A nanobody against GCN5, mutation by mutation

The starting design is a 126-residue nanobody (VHH) that sits against an apicomplexan histone acetyltransferase, GCN5, using all three CDR loops and part of its framework. Every structure and outcome described here comes from computational prediction, and none has been measured.

The target sequence, which may be a single domain of the protein: MHHHHHHSSGRENLYFQGHKEVQLKDQILGVLDYLEKQQSAWPFLKPVSLSEAPDYYDIIKEPTDILTMRRKARHGDYKTKEDFGIELKRMFDNCRLYNAPTTIYFKYANELQTLIWPKYEAI

The starting nanobody: DVQLVESGGGLVQAGGSLRLSCAASGFISDSDRMYWGRQAPGKGREWVSGILLFNGYTAYASSVKGRFTISRDNAKNTLYLQMNNLKPEDTALYYCVKKEFDPGSEWTVSDSIIYWGQGTQVTVSS

Numbering runs sequentially along each chain, with no antibody scheme. In CDR2, L52, Y57 and A59 cover a largely hydrophobic patch around target I59, L97 and Y98. Binder F54 lies along target Y98 to P101, and N55 hydrogen bonds to the backbone of target L97. From CDR1, R33 rests against target Y98 and bonds to its backbone.

In the framework, W47 meets target P54 and D55, while target D58 takes a hydrogen bond from the backbone of binder Y60 and a salt bridge from K65. In CDR3, F101 contacts target T103 and Y105, the D102 backbone bonds to that same tyrosine, and W107 reaches target P43 and V48.

Trial 1 makes R33→I + L52→S + N55→Q + A59→P, and the result is a large predicted loss. The variant has no reliable placement on the target, so only the old contacts offer clues. Isoleucine cannot supply the arginine's hydrogen bond, serine offers less surface to target I59 and Y98, glutamine moves an amide outward, and proline constrains the backbone. Any of these could contribute. The starting design remains the current lead.

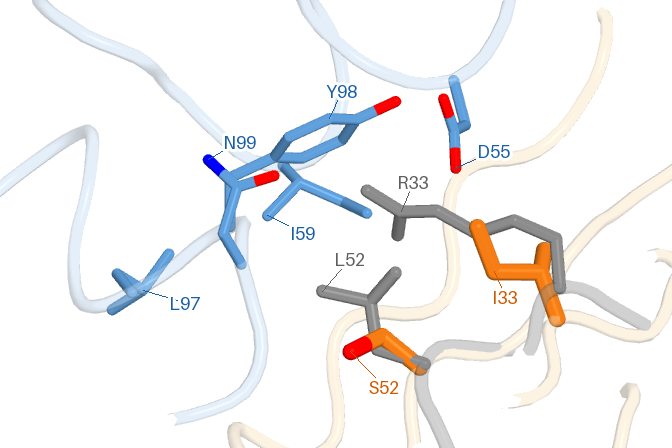
R33→I and L52→S, laid onto the earlier pose, with old side chains in gray, new ones in orange, and target residues including I59, L97 and Y98 in blue. In every panel, a dashed line is a polar contact in that particular model; the discussion ignores those that don't recur across predictions.

Trial 2, F54→V alone, brings a large predicted loss. The phenylalanine spans target Y98, N99, A100 and P101, and with valine there the complex cannot be modelled with confidence. A short, branched side chain probably cannot cover this stretch as a flat ring does.

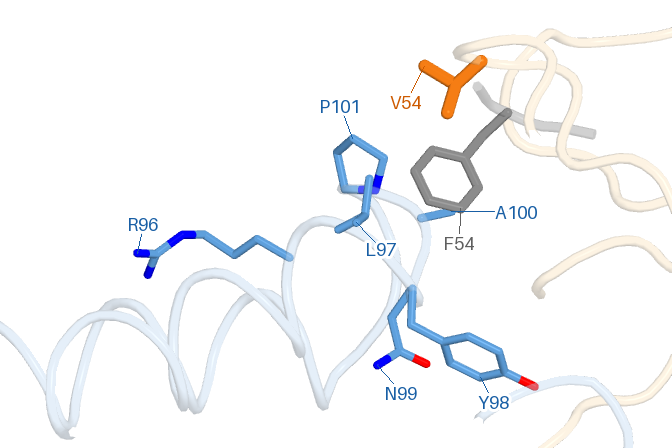
F54→V beside target residues R96 through P101.

In trial 3, N55→D gives a large predicted loss. The asparagine bonds to the backbone of target L97, whereas the variant finds no dependable pose. Aspartate is nearly the same shape, but it is charged and its side chain cannot donate a hydrogen bond. A likely reading is that this position needs a donor facing a backbone carbonyl.

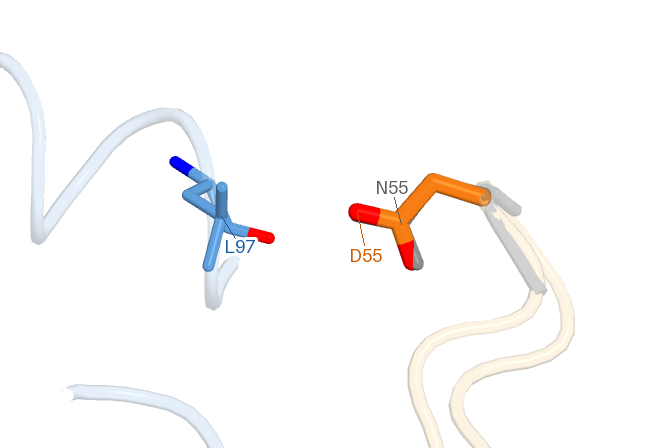
N55→D, laid onto the earlier pose, next to target L97.

Trial 4 combines S31→A + Y57→L + P103→Y + V109→G for a predicted gain. Where the proline only grazes target Y105, the new tyrosine lies against target T102 and T103 and hydrogen bonds to both the side chain and backbone of T102. Binder L57 keeps the contacts with target I59 and L97, A31 stays at the margin, and G109 gives up a faint touch on target E52. Position 103 shows the most visible change, but the credit cannot be divided among the four. All are carried forward in the current lead.

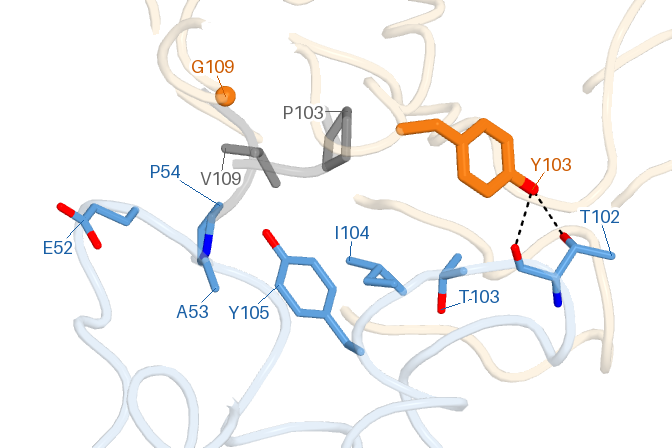
P103→Y and V109→G, with target E52 to P54 and T102 to Y105.

Trial 5 tries F101→H, and the prediction is essentially unchanged. Histidine keeps the contact with target T103 and drops the one with Y105. A smaller, more polar ring seems adequate here, though the current lead retains F101.

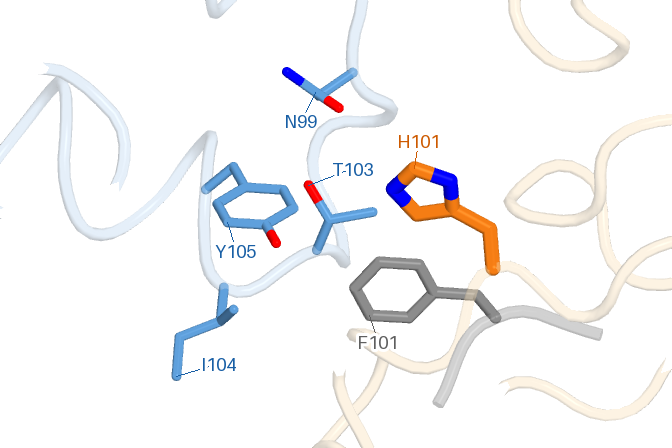
F101→H near target N99, T103, I104 and Y105.

With Y103→N, trial 6 yields a predicted gain. The tyrosine's bonds to target T102 disappear, and the asparagine instead nestles against target T103 and I104, hydrogen bonding to the I104 backbone. Binder E106 also comes to rest on target Y105. The short amide may let CDR3 fit better where this target loop enters a helix. This variant becomes the current lead.

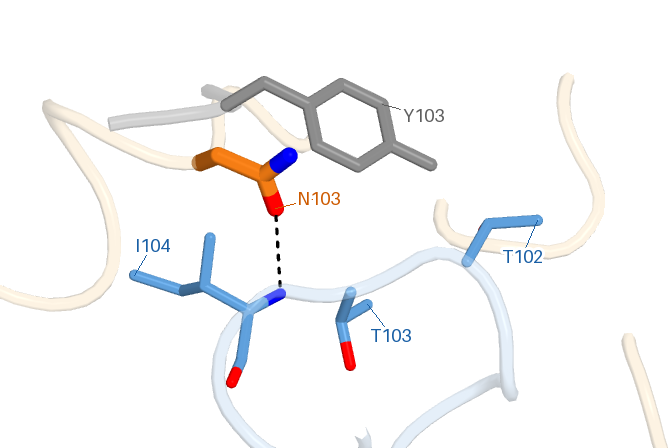
Y103→N beside target T102, T103 and I104.

Trial 7, T108→S, leaves the prediction about level. Neither side chain makes a lasting contact with the target, so removing a methyl group plausibly matters little. The mutation is not kept.

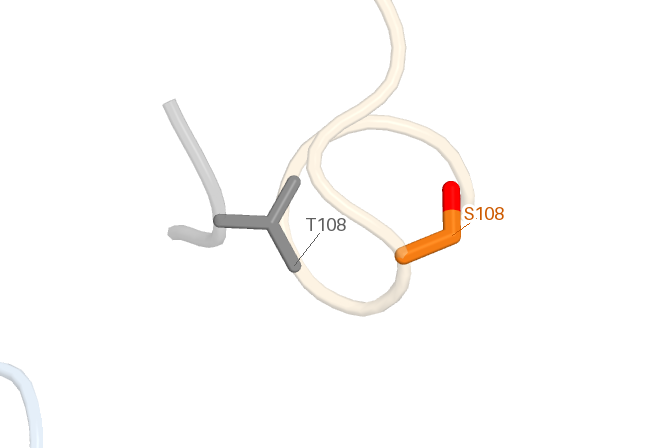
T108→S, with the old binder laid onto the new pose and no target residue near enough to draw.

Trial 8 introduces N55→D + F101→K + N103→S + W107→F, and a large predicted loss follows. No trustworthy pose emerges. The mutations replace the side chains that bond to the backbone at target L97 and I104, and put a charge where a ring meets target T103 and Y105. Binder W107, in the current lead, only brushes target W42 and I104. Since N55→D is so costly alone in trial 3, it could be enough here, and the other three cannot be judged.

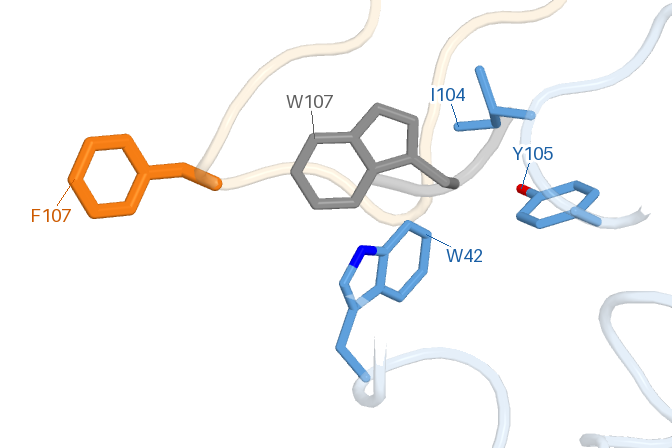
W107→F, laid onto the earlier pose, near target W42, I104 and Y105.

In trial 9, A31→F produces a large predicted loss. Alanine lightly touches target A100, T102 and T103. Phenylalanine presses against the first two, and the whole nanobody shifts. Binder W107 picks up target V48, Y56 and C95, but F101 leaves target Y105 and N103 loses its bond to target I104. Bulk at this edge appears to push CDR3 out of a better arrangement, despite the new contacts.

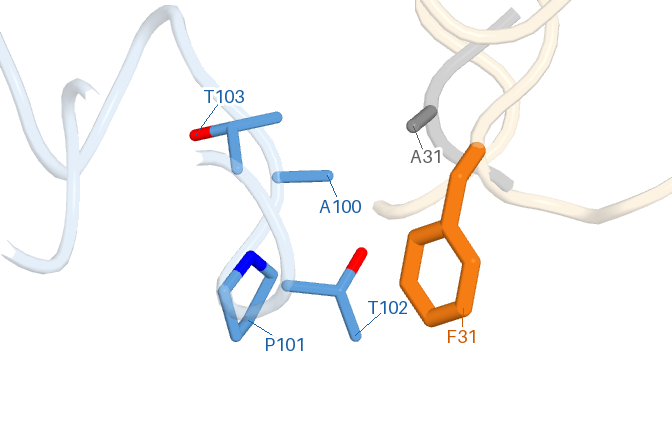
A31→F against target A100 through T103.

Trial 10 makes A31→S + N103→P + G104→D + W107→Y and comes out as a predicted loss. Proline gives up the hydrogen bond to target I104 and scarcely reaches that residue, and binder E106 leaves target Y105. Binder S31 remains marginal and D104 has no stable partner. In return, Y107 settles on target W42 and R33 gains a bond to target N99. Losing N103 is a reasonable suspect given trial 6, but this trial does not isolate it.

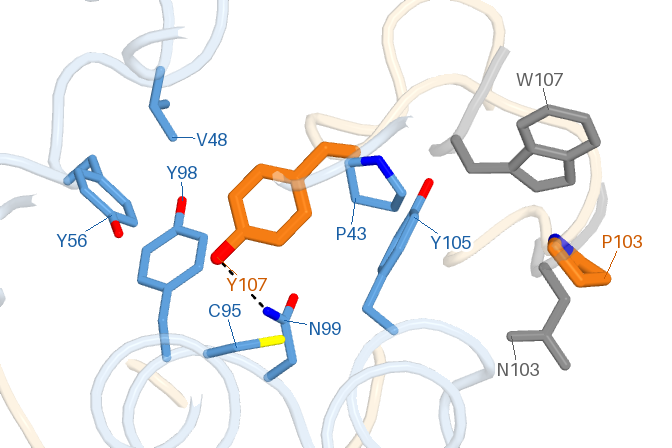
W107→Y and N103→P, with target residues including P43, V48, Y56 and Y105.

Trial 11 tests A31→Y, with a predicted loss as the result. In place of alanine's light touch, the tyrosine leans on target T103, and binder N103 no longer lies against target I104. The binder's S105 backbone gains a bond to target Y105, and W107 reaches target P43 and V48. Both rings tried at position 31 disturb how N103 meets the target, which suggests that a small residue leaves CDR3 the room it needs.

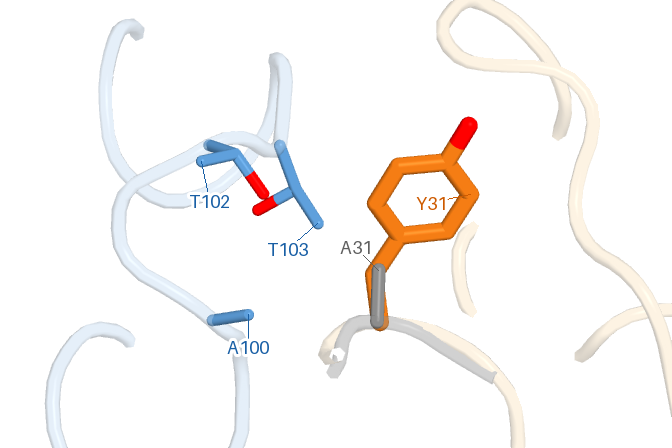
A31→Y near target A100, T102 and T103.

For trial 12, the mutation is F54→Y and the outcome is a predicted loss. The tyrosine adds hydrogen bonds to the backbone of target R96, L97 and N99, and it trades packing against Y98 for L97. The contacts do not readily explain the result. Burying a hydroxyl means stripping water from it, and the new bonds may not repay that cost and the lost contact with Y98.

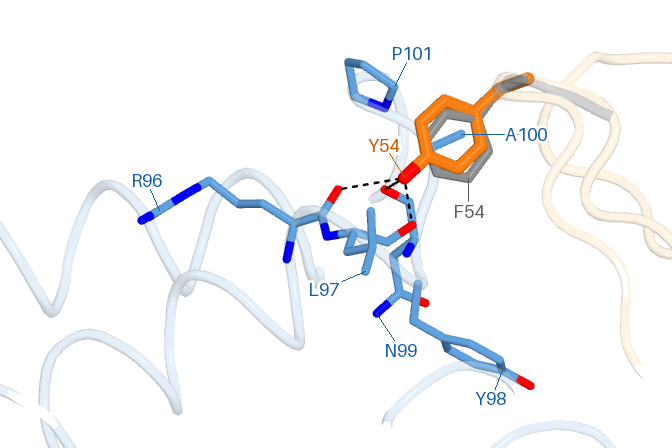
F54→Y alongside target R96 through P101.

Trial 13, F54→W + N55→G + L57→N + N103→G, ends in a large predicted loss. Tryptophan holds target A100 and P101 but not Y98 or N99, and binder N57 keeps target I59 but not L97. The glycines remove the bonds to the backbone at target L97 and I104. Binder E106 leaves target Y105, while W107 gains target P43, V48 and Y56. With so many contacts thinning at once, no single mutation can be blamed.

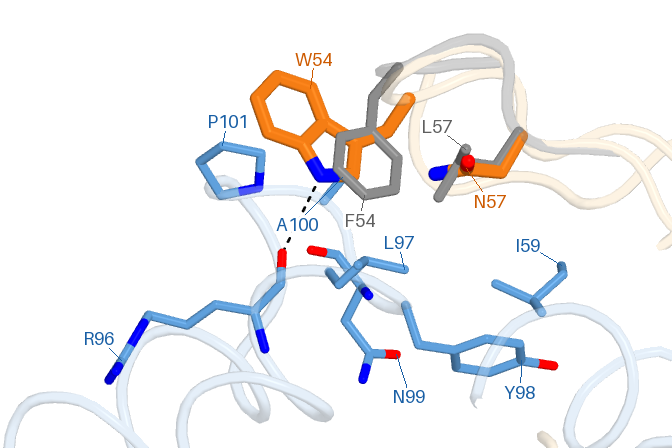
F54→W and L57→N, with target I59 and R96 through P101.

Trial 14 takes W107→F alone and makes no appreciable difference to the prediction. Both rings merely skim target W42 and I104, with phenylalanine also brushing target Y108. The tryptophan's extra size seems to contribute little, and the current lead stays as it is.

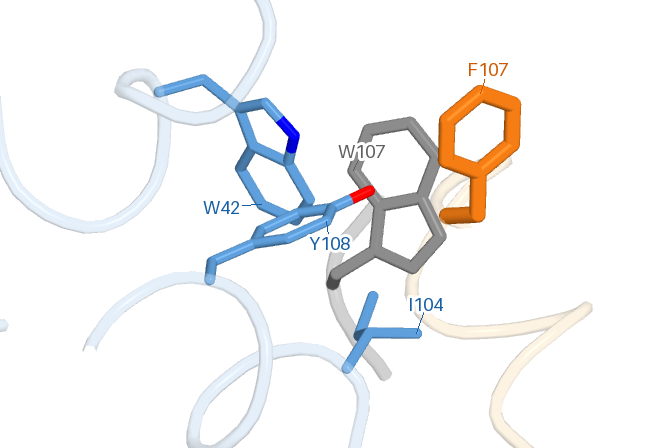
W107→F, with the old binder laid onto the new pose, near target W42, I104 and Y108.

In trial 15, F101→L leads to a predicted loss. Leucine holds neither of the ring's partners, target T103 and Y105. Binder N103 also loses its bond to target I104, and E106 its contact with target Y105. Since histidine is tolerated here, a flat ring probably matters more than hydrophobicity, perhaps because it steadies the neighbouring part of CDR3.

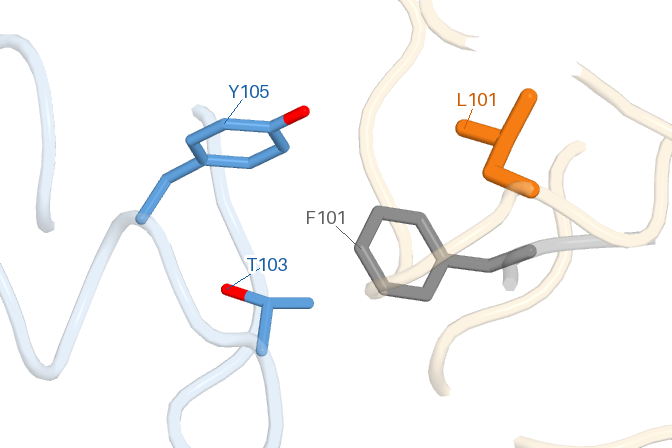
F101→L beside target T103 and Y105.

Trial 16 brings together F54→V + L57→T + F101→V + W107→Y, for a large predicted loss. The variant's position on the target is too uncertain to read. Short, branched residues replace three side chains that cover target Y98 to P101, I59 and L97, and T103 and Y105. Given trial 2, F54→V could account for the result by itself.

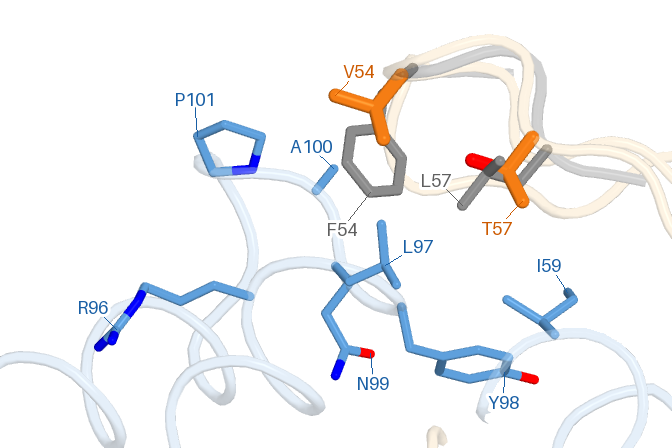
F54→V and L57→T, with target I59 and R96 through P101.

The best design overall is the one from trial 6, which differs from the start by S31→A + Y57→L + P103→N + V109→G. It represents a large predicted gain over the starting design, and its interface is modelled with confidence.

Its sequence: DVQLVESGGGLVQAGGSLRLSCAASGFISDADRMYWGRQAPGKGREWVSGILLFNGLTAYASSVKGRFTISRDNAKNTLYLQMNNLKPEDTALYYCVKKEFDNGSEWTGSDSIIYWGQGTQVTVSS

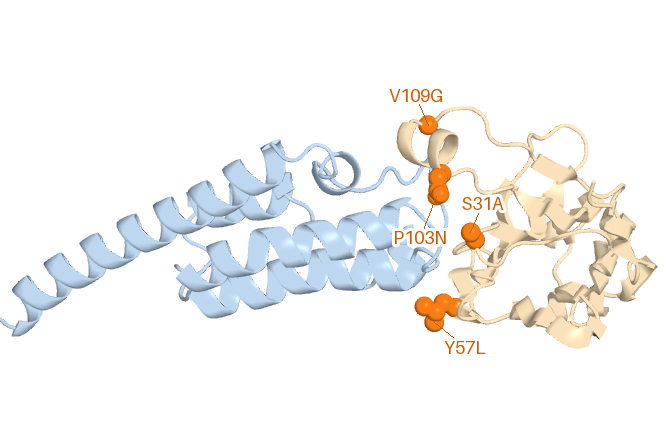
The whole final complex, with the target in pale blue, the binder in pale orange, and side chains that differ from the start as orange spheres.

The predictions favor a binder that covers the target's I59 and L97 to P101 surface with nonpolar side chains and offers hydrogen bonds to the exposed backbone. That means phenylalanine at binder position 54 and asparagine at 55, with leucines at 52 and 57 alongside. Binder R33 on target Y98, and W47, A59, Y60 and K65 around target P54 to I59, complete this face, though none is tested alone. Against target T103 to Y105, the predictions favor a flat ring at binder position 101 and asparagine at 103, supported by E106, with a small residue at 31. Binder positions 107 and 108 tolerate the conservative single changes tried.

The changes to avoid, by these predictions, are a bulky ring at binder position 31, valine or even tyrosine at 54, aspartate at 55, and leucine at 101. New contacts are not expected to help when they displace those with target Y98 or I104.